The binder covers a patch of a PadR-like transcriptional regulator from Bacillaceae where a helix lies beside a pair of strands and the loop joining them. The surface mixes aromatic and charged side chains, and the binder is an antibody Fv. Every complex described here is a computed model, and every binding outcome is a prediction rather than a measurement.

Target sequence: MEKRLSKLKNHMDKTIFKDLDFSERHRSAVFQVIEKEEKKEEDVFRAVLQLLVKEKTGVQLAKLLRARGIKKFDNNEGFLYTTLHRLELKGYLAANWNEKGEKRYQLNRRGKRLLARRERNVIKQGDLKLWLEVTANE

Starting binder: VH: QVQLQQSDAELVKPGASVKISCKASGYTLTYHPIHWAKQKPEQGLEWIGYIFSDGAFTKYNEKFKGKATLTADKSSSTAYMQLNSLTSEDSAVYFCKRDGFKHWGQGTTLTVSS VL: DIQMTQSPASLSVSVGETVTITCRASENINNQLAWYQQKQGKSPQLLVYAASNLADGVPSRFSGSGSGTQYSLKINSLQSEDFGSYYCQHYQTSVLTFGGGTRLEIK

Binder residues carry H: for the heavy chain or L: for the light chain, and target residues have no prefix. Numbering is sequential along each chain. Each variant is built on and compared with the baseline, the best design so far.

## Variant 1: H:D99I

H:D99I is expected to weaken binding greatly. In CDR-H3, the aspartate rests against W97 and forms a salt bridge with K103. With isoleucine, the complex cannot be modelled reliably. A hydrocarbon side chain could suit tryptophan but offers nothing to lysine's charge, a plausible reason for the loss.

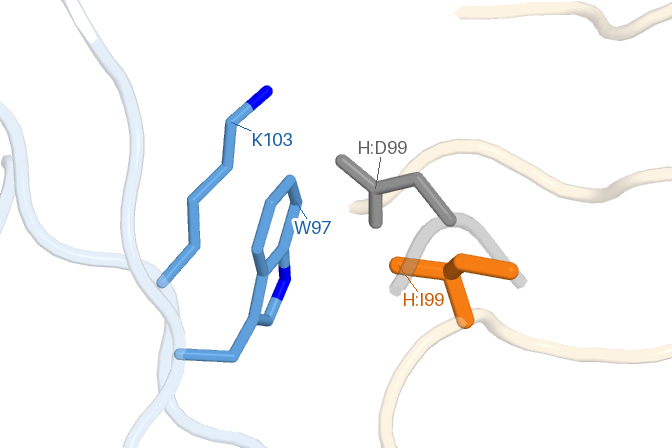
H:D99I overlaid on the baseline pose, with the old side chain gray, the new one orange, and target residues W97 and K103 blue. In every panel, a dashed line is a polar contact in that particular model; the description keeps to bonds found in a majority of the models.

## Variant 2: H:G100S

H:G100S yields a much looser predicted binder. This CDR-H3 glycine only grazes W97, and the serine variant has no dependable pose, so contacts do not explain the drop. The loop may need glycine's small size or backbone freedom.

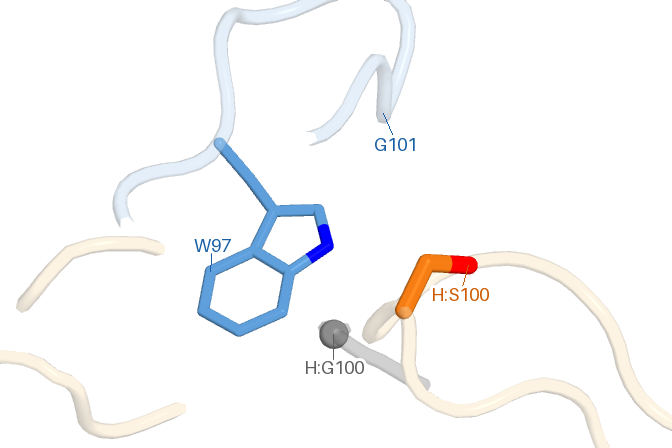
H:G100S beside target residues W97 and G101.

## Variant 3: H:Y50M

With H:Y50M, predicted binding deteriorates sharply. The CDR-H2 tyrosine lies against H85 on the target helix and hydrogen bonds to it. The variant's placement is uncertain, but methionine has neither ring nor hydroxyl and probably cannot fill both roles.

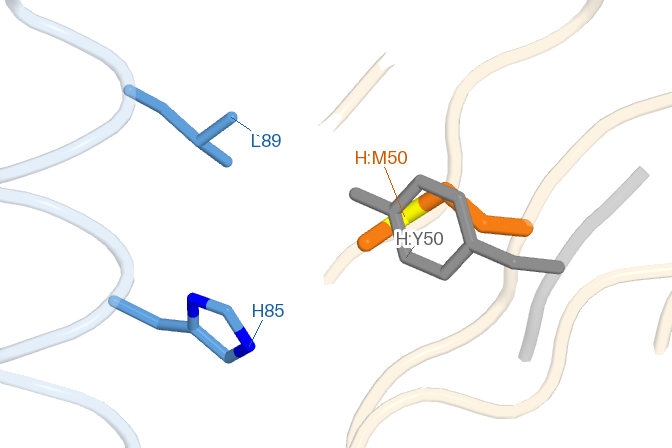
H:Y50M beside target residues H85 and L89.

## Variant 4: H:Y31D/L:S94A

Carrying H:Y31D/L:S94A, the binder is severely impaired in modelled binding. H:Y31 in CDR-H1 covers E77, G78 and Y81, while L:S94 in CDR-L3 brushes H85 and E88. No trustworthy pose emerges for the variant. Aspartate gives up aromatic surface and could repel E77, though the two mutations cannot be judged separately.

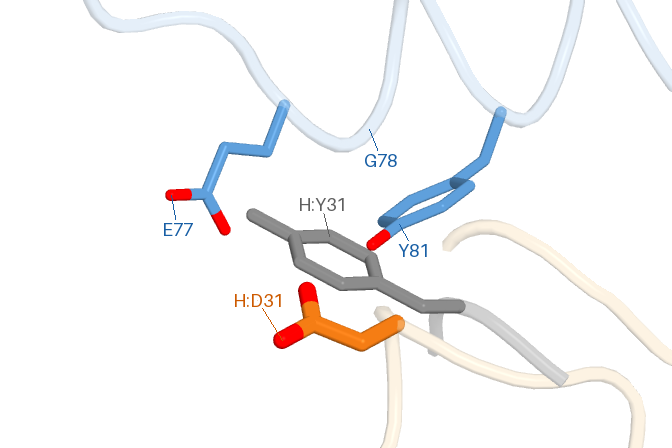
H:Y31D with target residues E77, G78 and Y81.

## Variant 5: H:K102V

H:K102V is predicted to enhance affinity and becomes part of the baseline. The CDR-H3 lysine hydrogen bonds to the E99 backbone and leans on K100 and G101. Valine gives up that bond but nestles against E99, K100 and G101. Elsewhere, H:F101 reaches N98, H:H103 hydrogen bonds to the K100 backbone, and the L:D56 backbone bonds to E99. A short, neutral side chain may let this target loop settle closer, while removing a positive charge near K100.

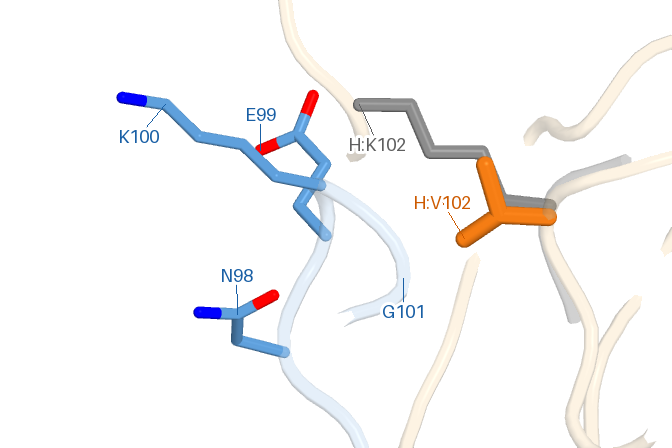
H:K102V with target residues N98, E99, K100 and G101.

## Variant 6: H:L29I/H:D99E

H:L29I/H:D99E is expected to weaken binding substantially. Neither residue at H:29 makes lasting contact, and glutamate keeps aspartate's packing against W97 and K103, along with the salt bridge. H:S53 gains a hydrogen bond to T82, but H:Y31 loses G78, H:F101 loses N98 and H:V102 loses E99. The longer acid may displace CDR-H3, or isoleucine may reshape CDR-H1. Either way, keeping the salt bridge is not sufficient.

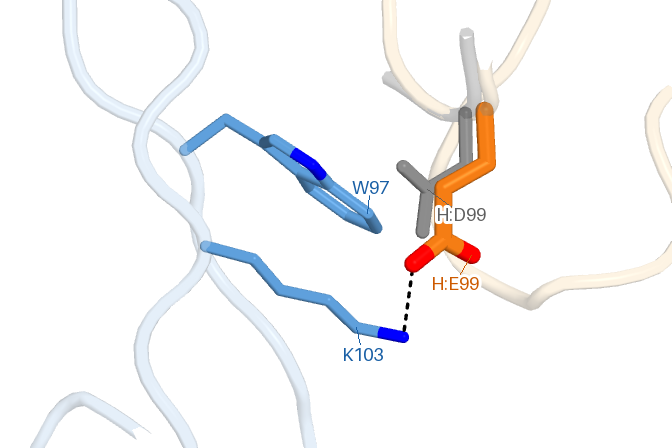
H:D99E with target residues W97 and K103.

## Variant 7: H:Y31L/H:F52R

Applied to the baseline, H:Y31L/H:F52R gives far looser computed binding. H:Y31 covers E77, G78 and Y81, now with a hydrogen bond to E77, and H:F52 in CDR-H2 spans Y81, T82 and H85. The variant cannot be placed with confidence. Removing both rings probably spoils the fit to the helix, though either mutation could dominate.

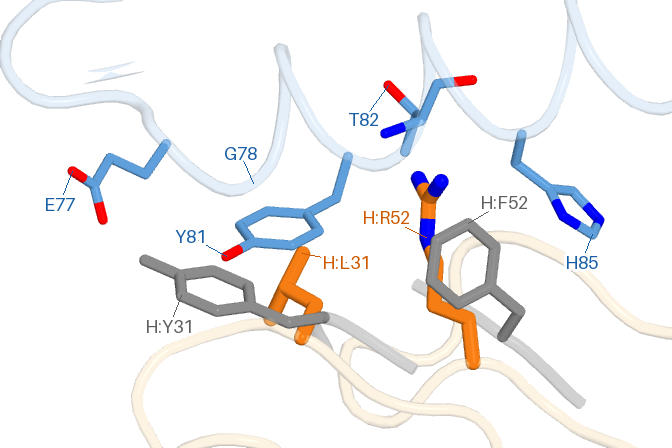
H:Y31L/H:F52R overlaid on the baseline pose, with target residues E77, G78, Y81, T82 and H85.

## Variant 8: H:Y31H/L:S94D

With H:Y31H/L:S94D, predicted binding improves, and both mutations are carried forward. Histidine no longer packs against E77 and G78, but it keeps the E77 hydrogen bond, stays against Y81 and adds a hydrogen bond there. At L:94, serine's glancing touch on L89 becomes firmer packing by aspartate.

Hydrogen bonds also appear from H:S53 to T82 and from L:Q32 to N96, while H:H32 loses its packing with K103, H:F52 with T82 and L:D56 with E99. A compact polar ring may suit Y81, but this comparison alone cannot divide the credit.

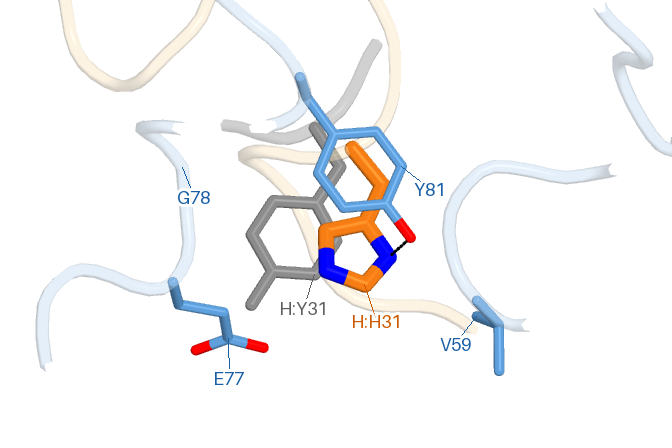
H:Y31H among target residues V59, E77, G78 and Y81.

## Variant 9: H:D99Y

Carrying H:D99Y, the binder is predicted to be heavily impaired in binding. Aspartate still contacts W97 and pairs with K103 in the baseline, whereas the tyrosine variant finds no convincing pose. As with isoleucine, lost charge and added bulk are likely causes.

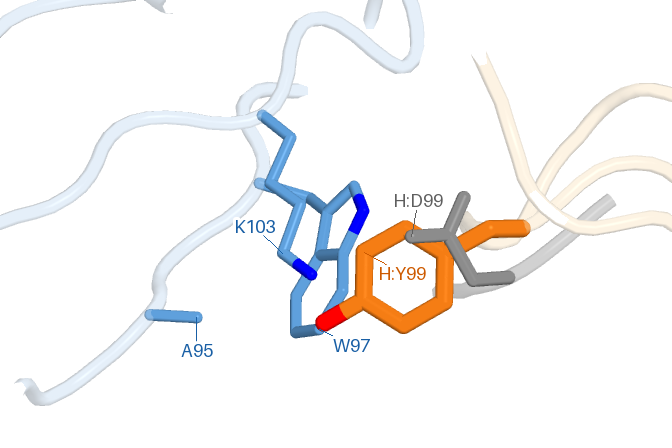
H:D99Y overlaid on the baseline pose, with target residues A95, W97 and K103.

## Variant 10: H:H31Y

The reversion H:H31Y strongly reduces predicted affinity. Tyrosine keeps the E77 hydrogen bond and regains packing against E77 and G78, and both H:F101 and L:D56 pick up contact with E99. The hydrogen bond to Y81, however, disappears. Because L:D94 stays, this variant isolates H:31: histidine is favored in this background, perhaps for its bond to Y81, even though tyrosine touches more of the target.

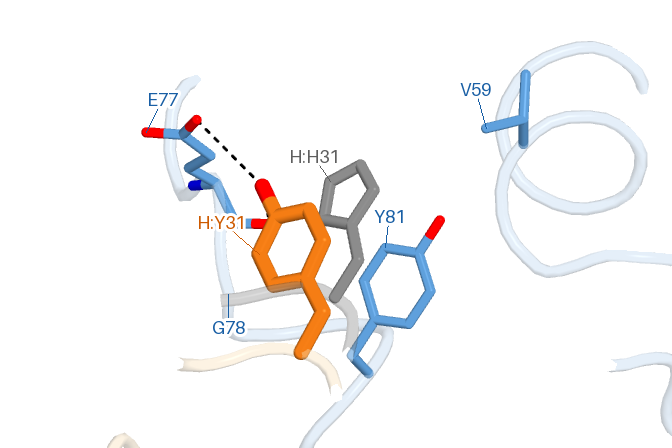
H:H31Y among target residues V59, E77, G78 and Y81.

## Variant 11: H:G100I/H:F101Y

H:G100I/H:F101Y is expected to weaken binding severely. In the baseline, the glycine skims W97 and the phenylalanine sits against W97 and N98. The variant's pose is too uncertain to show new contacts. Both mutations add bulk, so crowding near W97 is a reasonable guess.

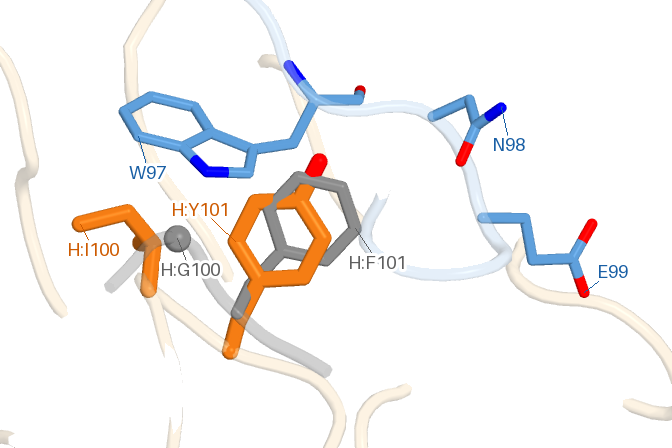
H:G100I/H:F101Y overlaid on the baseline pose, with target residues W97, N98 and E99.

## Variant 12: L:D56H/L:T93P

L:D56H/L:T93P yields a tighter predicted binder, which becomes the baseline. In CDR-L2, L:D56 hydrogen bonds to E99 through its backbone but also holds a negative charge close to that glutamate. Histidine loses both the bond and the like charge, and hardly meets E99. In CDR-L3, L:T93 has no consistent contact, whereas proline rests on E88 and L89.

H:H32 recovers its packing with K103 and H:F52 with T82, while H:S53 loses its bond to T82, H:F101 loses N98 and H:V102 loses E99. Relieved repulsion, new packing on the helix, or both could account for the gain.

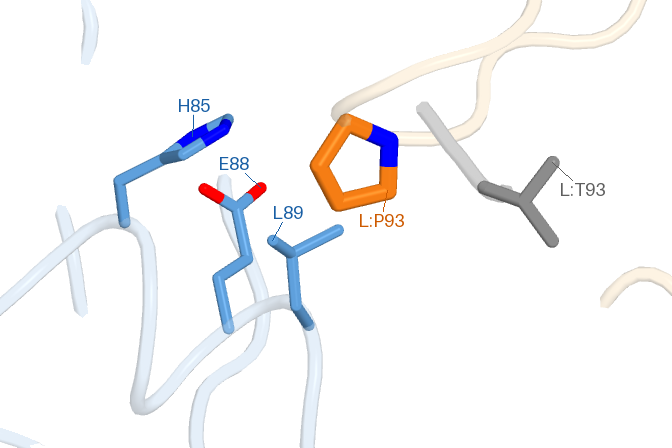
L:T93P with target residues H85, E88 and L89, the earlier binder overlaid on the variant's pose.

## Variant 13: H:R98I

With H:R98I, computed binding falls far below the baseline. This CDR-H3 arginine hydrogen bonds to the G101 backbone, while isoleucine makes no stable contact. A hydrogen bond gained between H:H31 and E77 does not compensate. Arginine's reach and hydrogen-bond donors appear to matter here.

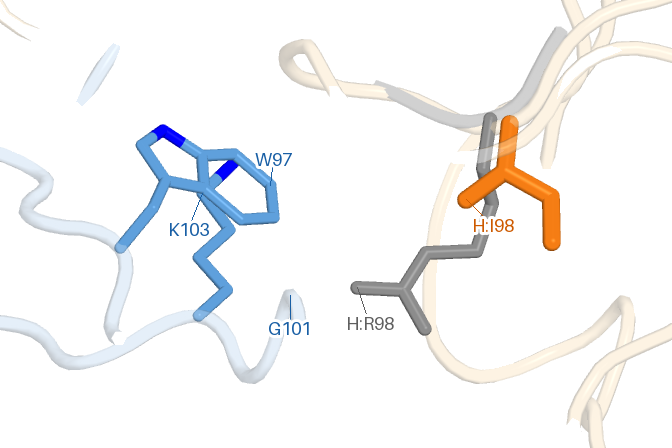
H:R98I with target residues W97, G101 and K103.

## Variant 14: H:G100I/H:F101I

Carrying H:G100I/H:F101I, the binder is greatly impaired in predicted binding. Both isoleucines press against W97, which phenylalanine also does and glycine scarcely does, so the contacts alone do not explain the result. Branched side chains may match the flat indole less well than a ring, or the loop may miss its glycine.

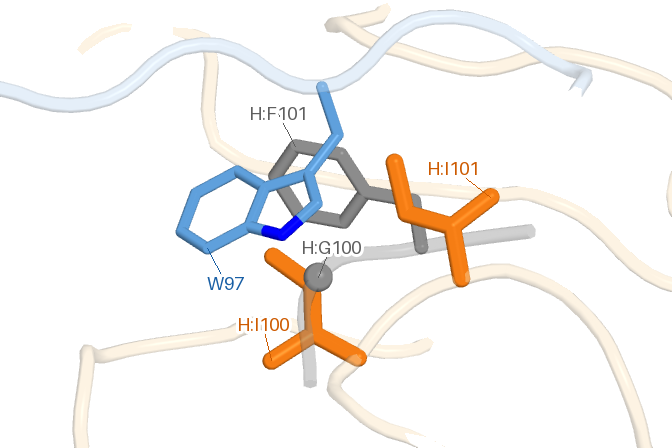
H:G100I/H:F101I beside target residue W97.

## Variant 15: H:D54N

H:D54N is roughly neutral for predicted affinity and is not carried forward. Neither aspartate nor asparagine at this CDR-H2 position steadily touches the target, which may be why the charge matters little.

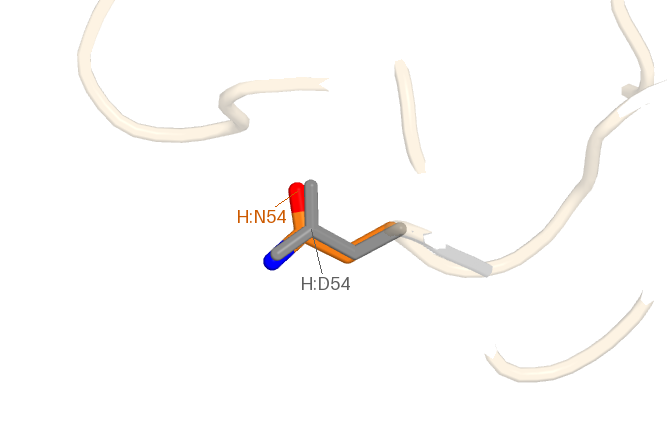
H:D54N, with no target residue near enough to draw.

## Variant 16: H:D99W/H:V102T

H:D99W/H:V102T is expected to weaken binding greatly. Tryptophan lies against W97 and K103 without a salt bridge. Where valine packs against K100 and G101, threonine only grazes them and E99. The pose shifts, H:H32 loses K103, and H:H103 loses its bond to the K100 backbone. The result fits the other replacements of H:D99, though threonine may contribute.

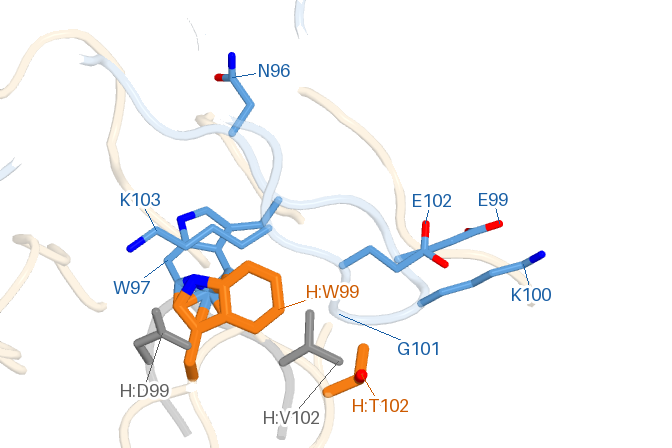
H:D99W/H:V102T with target residues including W97, E99, K100, G101 and K103.

## The resulting design

The best design is variant 12, carrying H:Y31H/H:K102V/L:D56H/L:T93P/L:S94D. It is predicted to bind far better than the starting binder, and its interface is modelled with confidence.

Final binder: VH: QVQLQQSDAELVKPGASVKISCKASGYTLTHHPIHWAKQKPEQGLEWIGYIFSDGAFTKYNEKFKGKATLTADKSSSTAYMQLNSLTSEDSAVYFCKRDGFVHWGQGTTLTVSS VL: DIQMTQSPASLSVSVGETVTITCRASENINNQLAWYQQKQGKSPQLLVYAASNLAHGVPSRFSGSGSGTQYSLKINSLQSEDFGSYYCQHYQPDVLTFGGGTRLEIK

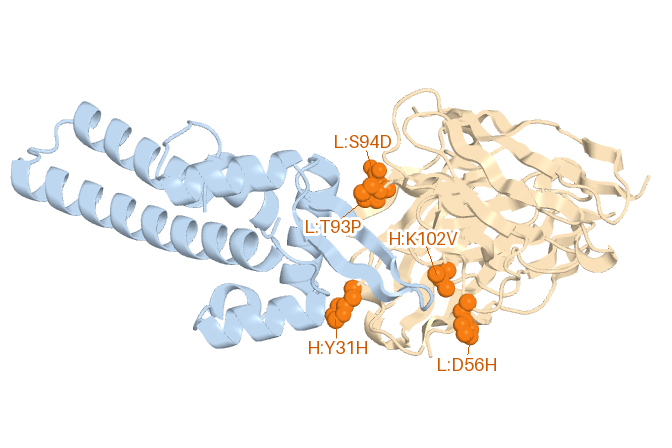
The final complex, with the target pale blue, the binder pale orange, and side chains that differ from the start as orange spheres.

## What this target wants

Over the strands, the predictions favor a short acid at H:99 to pair with K103, and arginine at H:98 to reach the G101 backbone. Around W97 they favor glycine at H:100, with the rings of H:F101 and L:Y91 alongside, although neither ring is tested alone. Against the loop at K100 and G101, compact, nonpolar valine is preferred to lysine at H:102.

Along the helix, they favor rings that also hydrogen bond: histidine at H:31 for Y81 and tyrosine at H:50 for H85. H:F52 and the untested H:F57 supply aromatic packing. The favored light chain sets L:P93 and L:D94 against L89 and has no acid at L:56 near E99, though each of these mutations arrives with a partner.

The predictions argue against replacing H:D99, enlarging H:G100, trading H:R98 for a short hydrophobe, or stripping rings from the helix contact. On this surface, matching size, charge and hydrogen bonding appears to count for more than simply touching more of the target.